# Design review: a nanobody against an Rhs protein

The starting design was a nanobody (VHH) modelled with all three CDR loops against the strands and neighbouring loops of its target, the type IV secretion protein Rhs from Enterobacterales. Every structure and binding effect described here came from computation rather than measurement.

Target sequence, possibly a single domain: MDGNKQSAPAIKEGSLRLITLGEIAMAKRVFGNSIAYNRVWIHCDSYLPFGMQNPDYAMTPNGELWFREKMYRPDFSSITVRTEMKWIFIHELGHVWQHQTGQWVRLRGTFSWAANYTYDLDKKIN

Starting nanobody: QVQLVESGGGLVQAGGSLRLSCVVSGSISSNYRMGWYRQAPGKQRELVAAIKSSGSTTYVDSVKGRFTISKDNAKKTVYLQMNSLKPEDTADYFCNLRSYGWDYNEVWGQGTQVTVSS

In silico complex, binder last:
Amino acid sequence: MDGNKQSAPAIKEGSLRLITLGEIAMAKRVFGNSIAYNRVWIHCDSYLPFGMQNPDYAMTPNGELWFREKMYRPDFSSITVRTEMKWIFIHELGHVWQHQTGQWVRLRGTFSWAANYTYDLDKKIN
Amino acid sequence: QVQLVESGGGLVQAGGSLRLSCVVSGSISSNYRMGWYRQAPGKQRELVAAIKSSGSTTYVDSVKGRFTISKDNAKKTVYLQMNSLKPEDTADYFCNLRSYGWDYNEVWGQGTQVTVSS
Repeated sequence: MDGNKQSAPAIKEGSLRLITLGEIAMAKRVFGNSIAYNRVWIHCDSYLPFGMQNPDYAMTPNGELWFREKMYRPDFSSITVRTEMKWIFIHELGHVWQHQTGQWVRLRGTFSWAANYTYDLDKKIN
Repeated sequence: QVQLVESGGGLVQAGGSLRLSCVVSGSISSNYRMGWYRQAPGKQRELVAAIKSSGSTTYVDSVKGRFTISKDNAKKTVYLQMNSLKPEDTADYFCNLRSYGWDYNEVWGQGTQVTVSS
């Protein structure tokens, strides 16, 4: 009997979805209607070839979000999702905003503001 | 260099079927999304269905169970099988290719008209 144990979960990667209604509601508190949410795609997958995207980093090249299985959530707006993960999600949407509006050179200021705003909202809710 | 050519649009009675085809000319990366979008007069373009190179598919709710997106890698073609068509499905249908990785590219077809009469 071989000891063929299931290693750490095989990554269920390769999936694609649009941003959820709950995620849109959460994002609108920060970005309003400045993002075309119907164009926001979320991948559970590595953007980099050969799975080289670090599991601890999200990427948003060209305005679409890429999470490895470790970070991916089916709905980041869910009450079961930790505040830190919601911050990461809002952070990545800042890159979507930059891509869609062409204001990528100014993202840093918007970024810090969005992170603080998300923290305050989650704190008030809890 | 990459071009998309749609075909299969036309006039059809409500309840009928059409099959749209989108042929890709040129090289396709190994990591991509292709999809069908539609735009009715006076409305914003909206997603209908998409398929990732992995085979994962996405449909908007209004077409689930009626439309099927599929691909044939050998023919470099993506299909949209549209069944149980409704007047509300009347629109210009556009094929879209988004390539991922180091050499980003997004390509649109010129569109094909679908008209569903009651």

Residues are numbered sequentially along each chain, not by an antibody scheme.

The target's Trp41 lay against nanobody Arg33, Leu47, Ala50 and Thr58. Two target acids formed salt bridges, Asp45 with nanobody Lys52, and Glu64 with nanobody Arg33 and Arg98. From CDR3, Tyr100 reached in among target His43, Tyr47, Glu64 and Trp66, while the nanobody's Trp102 and Tyr104 met target Pro49 and Asn62, respectively.

## 1. Threonine 58 to leucine

With nanobody threonine 58 changed to leucine, the modelled interface improved. This CDR2 position gave up a hydrogen bond to the backbone of target Leu16, but kept target Trp41 and reached Arg17 and Leu18. The wider nonpolar contact probably outweighed the lost bond, and the mutant became the parent sequence.

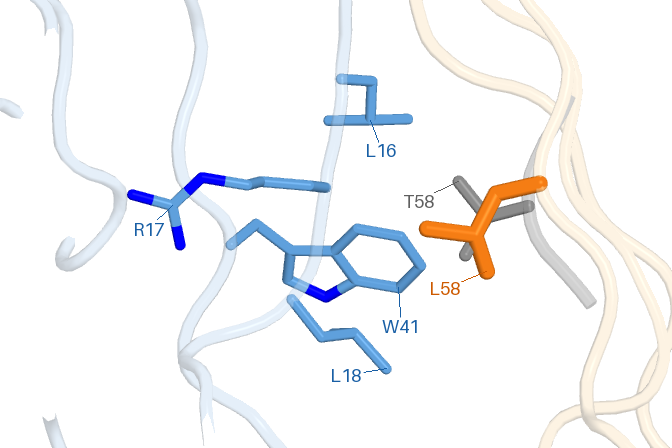
Threonine 58 (gray) to leucine (orange), with target Leu16, Arg17, Leu18 and Trp41 in blue. Here and below, any dashes link polar atoms that lie close in one sampled model; the text follows the consensus of the predictions, so the two can differ.

## 2. Arginine 98 to lysine, tyrosine 100 to leucine

Changing arginine 98 to lysine and tyrosine 100 to leucine was predicted to diminish binding sharply. Lysine preserved the salt bridge to target Glu64. Leucine still touched target His43 and Trp66, but lost Tyr47 and the hydrogen bond to Glu64, making the missing tyrosine the likelier cause.

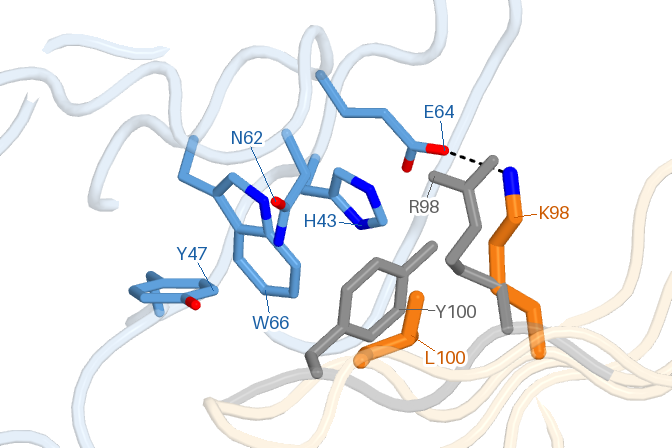
Arginine 98 to lysine and tyrosine 100 to leucine, among target His43, Tyr47, Asn62, Glu64 and Trp66.

## 3. Leucine 58 to asparagine, glycine 101 to serine

When leucine 58 to asparagine was paired with glycine 101 to serine, the modelled interface deteriorated severely. The mutant could not be placed reliably, so its contacts were unknown. Polar asparagine may have been a poor partner for target Leu18 and Trp41, or serine may have disturbed the glycine's backbone hydrogen bond to target Tyr47.

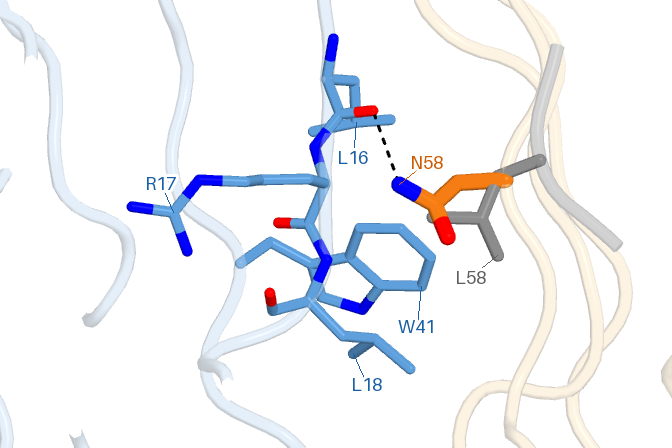
Leucine 58 to asparagine, beside target Leu16, Arg17, Leu18 and Trp41.

## 4. Lysine 52 to leucine, tyrosine 104 to leucine

Lysine 52 to leucine, together with tyrosine 104 to leucine, greatly diminished predicted binding. No dependable arrangement of the complex emerged. Leucine could supply neither the lysine's salt bridge to target Asp45 nor its hydrogen bond to target His43, although removing the tyrosine from beside target Asn62 may also have mattered.

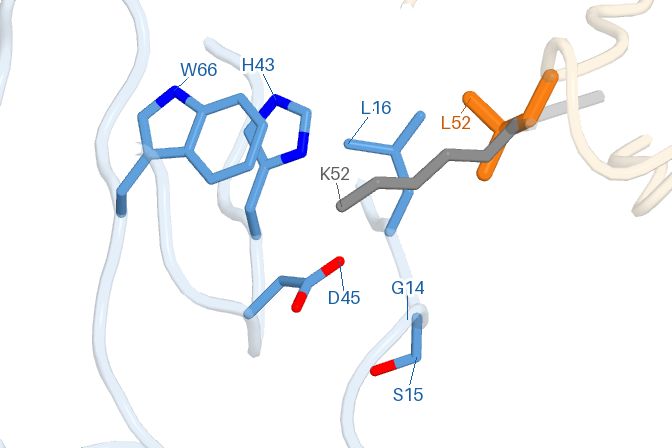
Lysine 52 to leucine, near target Gly14, His43, Asp45 and Trp66.

## 5. Arginine 33 to tryptophan

The single substitution of arginine 33 to tryptophan made the modelled interface deteriorate badly. This CDR1 arginine had rested against target Leu16 and Trp41 and paired with Glu64. The mutant's placement was too uncertain to distinguish crowding by the rigid ring from loss of the charge.

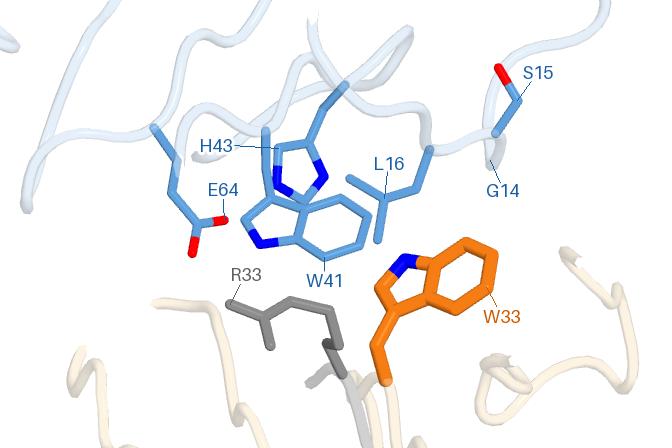
Arginine 33 to tryptophan, with target Leu16, Trp41, His43 and Glu64.

## 6. Arginine 33 to valine, serine 56 to histidine

Changing arginine 33 to valine and serine 56 to histidine was predicted to boost binding. Valine kept contact with target Leu16 but gave up the salt bridge to Glu64, so bulk now seemed the better explanation for mutant 5. Where serine had only grazed the target, histidine lay against its Ser15 and Leu16 and hydrogen-bonded to the Leu16 backbone. Nanobody Asn31 also gained a hydrogen bond to the backbone of target Ser46 and a contact with target Trp66. Neither substitution could be credited alone, and both entered the parent sequence.

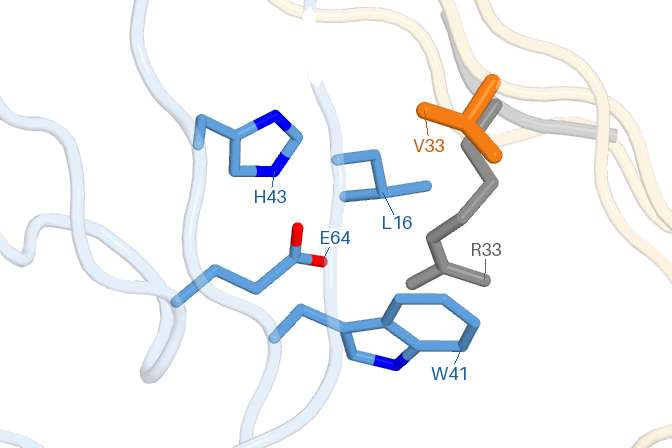
Arginine 33 to valine, with target Leu16, Trp41, His43 and Glu64.

## 7. Alanine 50 to asparagine, glycine 101 to aspartate

After alanine 50 to asparagine and glycine 101 to aspartate, the modelled interface deteriorated markedly. Asparagine retained target Trp41 and added Leu16, but aspartate lost the backbone bond to target Tyr47 and found no stable partner. An extra negative charge may have been unwelcome at a site with two target acids, though a polar group beside Trp41 could also have been costly.

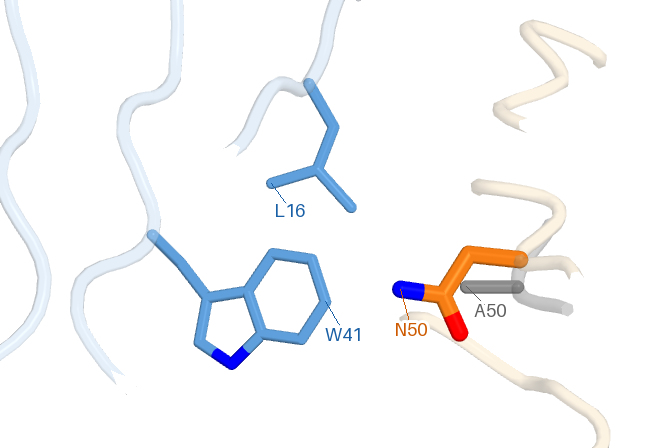
Alanine 50 to asparagine, next to target Leu16 and Trp41.

## 8. Lysine 52 to tyrosine, leucine 58 to isoleucine

The combination of lysine 52 to tyrosine and leucine 58 to isoleucine was expected to diminish binding greatly. It yielded no trustworthy geometry. Losing the charge that faced target Asp45 was the more drastic chemical change, but isoleucine's different branching could not be ruled out.

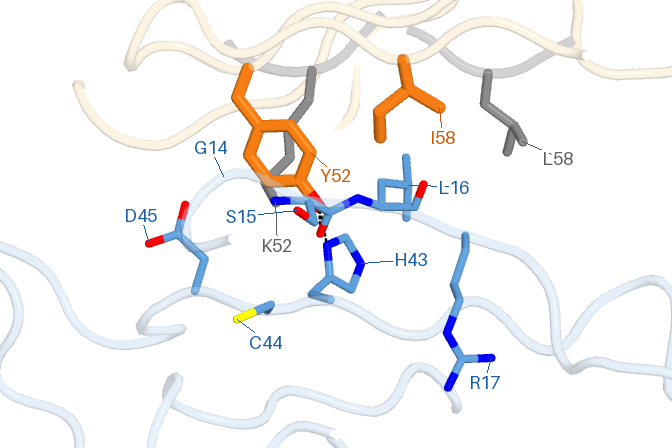
Lysine 52 to tyrosine and leucine 58 to isoleucine, near target Gly14, Leu16, Arg17, His43 and Asp45.

## 9. Alanine 50 to glycine, tyrosine 100 to serine

Taking alanine 50 to glycine and tyrosine 100 to serine caused a steep deterioration of the modelled interface. The nanobody's position was left unresolved. Both substitutions probably removed useful packing, the methyl group against target Trp41 and the ring among target His43, Tyr47 and Trp66.

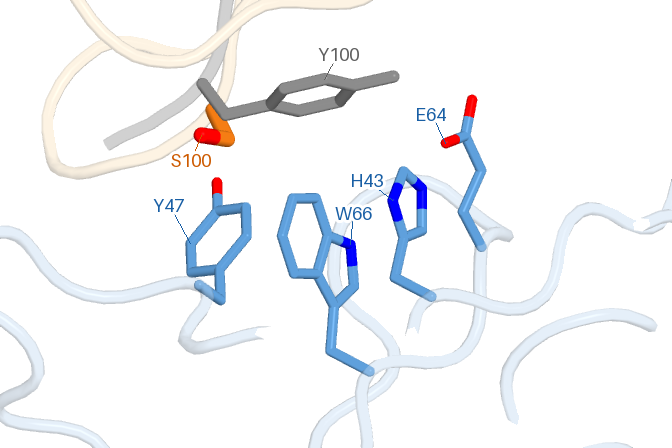
Tyrosine 100 to serine, among target His43, Tyr47, Glu64 and Trp66.

## 10. Serine 54 to phenylalanine, leucine 58 to phenylalanine

With serine 54 to phenylalanine and leucine 58 to phenylalanine, predicted binding diminished substantially. Nanobody position 54 lost its hydrogen bond to the backbone of target Gly14, and position 58 traded target Leu16 for Trp41. The nanobody's Asn31 also lost contacts, suggesting that the larger side chains had shifted the fit.

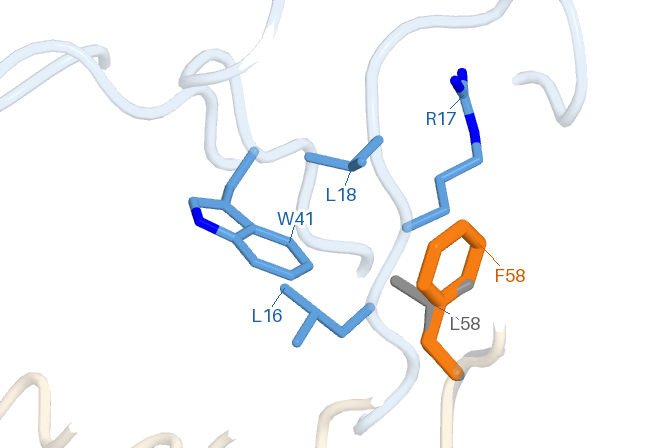
Leucine 58 to phenylalanine by target Leu16, Arg17, Leu18 and Trp41, with the parent nanobody overlaid on the mutant's pose.

## 11. Tyrosine 100 to threonine

Tyrosine 100 to threonine was predicted to diminish binding strongly. Threonine reached only target Trp66, losing His43, Tyr47 and the hydrogen bond to Glu64. Because this substitution came alone, it showed that the position mattered, probably because tyrosine combined a broad ring with a hydroxyl far enough out to reach the acid.

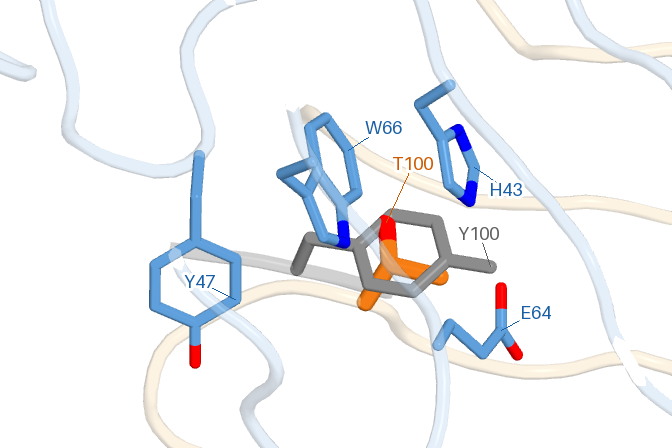
Tyrosine 100 to threonine, among target His43, Tyr47, Glu64 and Trp66.

## 12. Lysine 52 to threonine, glycine 101 to leucine

In the mutant carrying lysine 52 to threonine and glycine 101 to leucine, the modelled interface deteriorated heavily. Threonine touched target Leu16 in place of the bonds to His43 and Asp45. Leucine met target Leu48 and Pro49 but lost the backbone bond to Tyr47. The new nonpolar contacts apparently could not replace the polar ones.

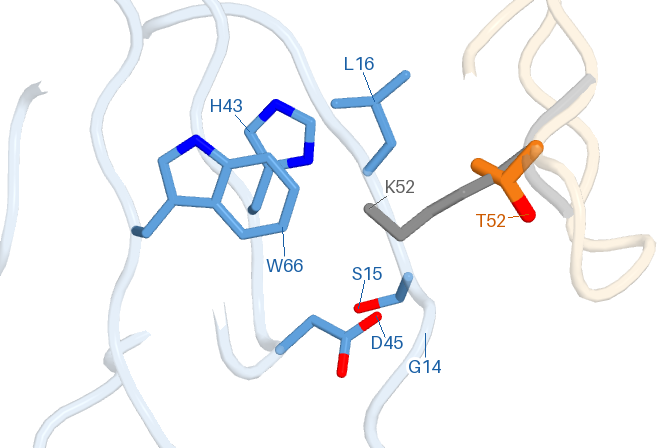
Lysine 52 to threonine, near target Gly14, Leu16, His43 and Asp45.

## 13. Serine 54 to histidine, leucine 58 to phenylalanine

Pairing serine 54 to histidine with leucine 58 to phenylalanine left predicted binding much diminished. Histidine only brushed target Gly14 and Asp45, without the serine's hydrogen bond, and phenylalanine again exchanged target Leu16 for Trp41. As in mutant 10, the two effects could not be separated.

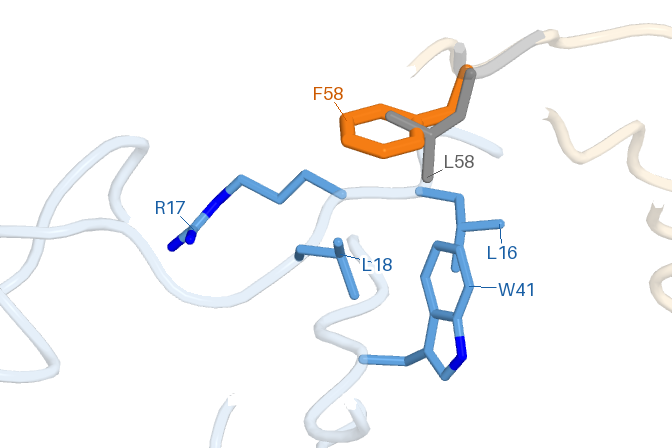
Leucine 58 to phenylalanine, beside target Leu16, Arg17, Leu18 and Trp41.

## 14. Leucine 58 to tryptophan

On changing leucine 58 to tryptophan, the modelled interface deteriorated sharply. Leucine had spanned target Leu16, Arg17 and Leu18, whereas tryptophan held only Leu18. Nanobody Asn31 and Trp102 also lost their links to target Ser46 and Pro49. The site seemed to require a particular size as well as hydrophobicity.

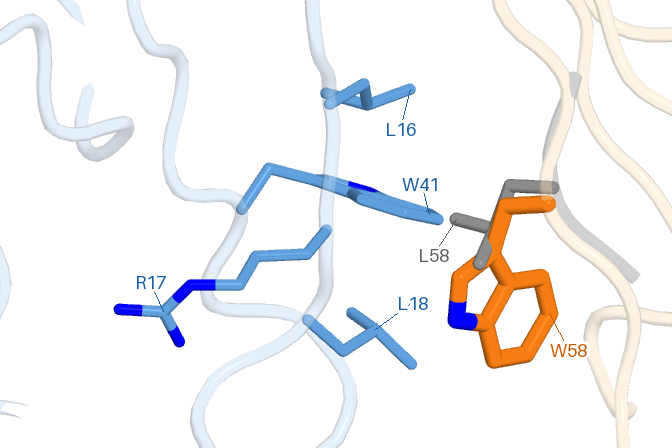
Leucine 58 to tryptophan, beside target Leu16, Arg17, Leu18 and Trp41.

## 15. Lysine 52 to glycine, leucine 58 to glutamine

Together, lysine 52 to glycine and leucine 58 to glutamine were predicted to diminish binding severely. No reliable contacts could be read from the mutant. Plausible causes were the missing partner for target Asp45 and a polar amide facing target Leu16 and Leu18.

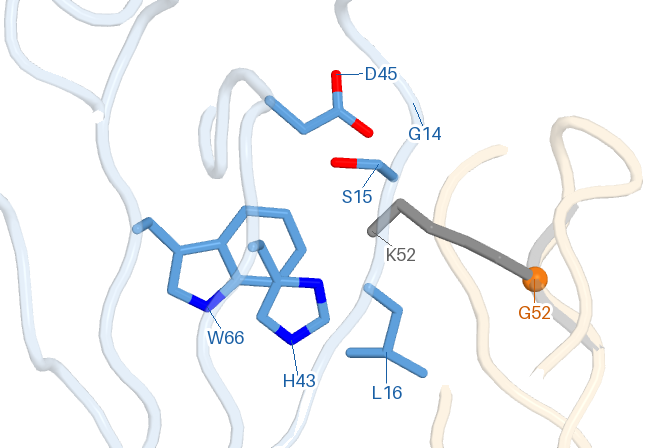
Lysine 52 to glycine near target Gly14, His43 and Asp45, with the mutant overlaid on the parent's pose.

## 16. Arginine 98 to lysine, aspartate 103 to glycine

When arginine 98 to lysine was paired with aspartate 103 to glycine, the modelled interface improved. Lysine kept the salt bridge to target Glu64 and added contact with Trp41. The aspartate had lacked a steady partner, and glycine only skimmed target Tyr47, so contacts explained little there. Removing a negative charge or loosening CDR3 may have helped. Both substitutions were kept, and the result pointed further to the lost tyrosine as the problem in mutant 2.

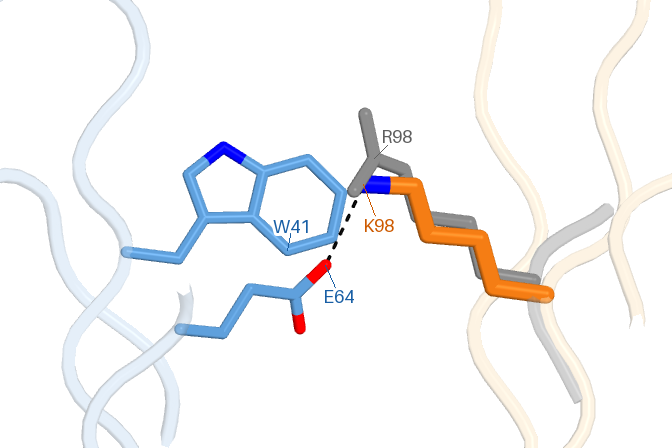
Arginine 98 to lysine, with target Trp41 and Glu64.

## The final design

Mutant 16 was the best design, with a modelled interface greatly improved over the start. It carried arginine 33 to valine, serine 56 to histidine, threonine 58 to leucine, arginine 98 to lysine and aspartate 103 to glycine, and its interface was predicted with confidence.

Final nanobody: QVQLVESGGGLVQAGGSLRLSCVVSGSISSNYVMGWYRQAPGKQRELVAAIKSSGHTLYVDSVKGRFTISKDNAKKTVYLQMNSLKPEDTADYFCNLKSYGWGYNEVWGQGTQVTVSS

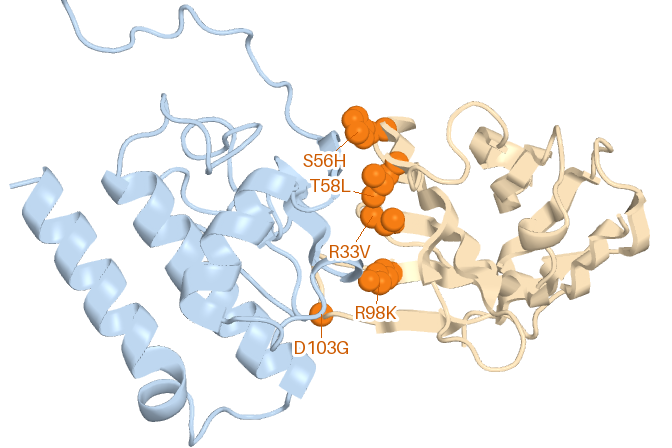
The whole final complex, with the target pale blue, the nanobody pale orange and the side chains that differ from the start as orange spheres.

## What this target wants from a binder

Along the target strand from Gly14 to Leu18, the predictions favored a medium-sized hydrophobic residue, leucine, at nanobody position 58, with Ser54 and His56 hydrogen-bonding to the strand's backbone. They favored a positive partner for each target acid, nanobody Lys52 for Asp45 and lysine or arginine at 98 for Glu64. The target's aromatic cluster of His43, Tyr47 and Trp66 was best served by nanobody Tyr100. Compact valine suited nanobody position 33, at least alongside His56.

The clearest things to avoid in the nanobody were tryptophan at 33 or 58 and a short side chain at 100. Every mutant that replaced its Ala50, Lys52, Ser54 or Gly101 also had much weaker predicted binding, but each carried a second substitution, so the case for keeping those residues was less direct.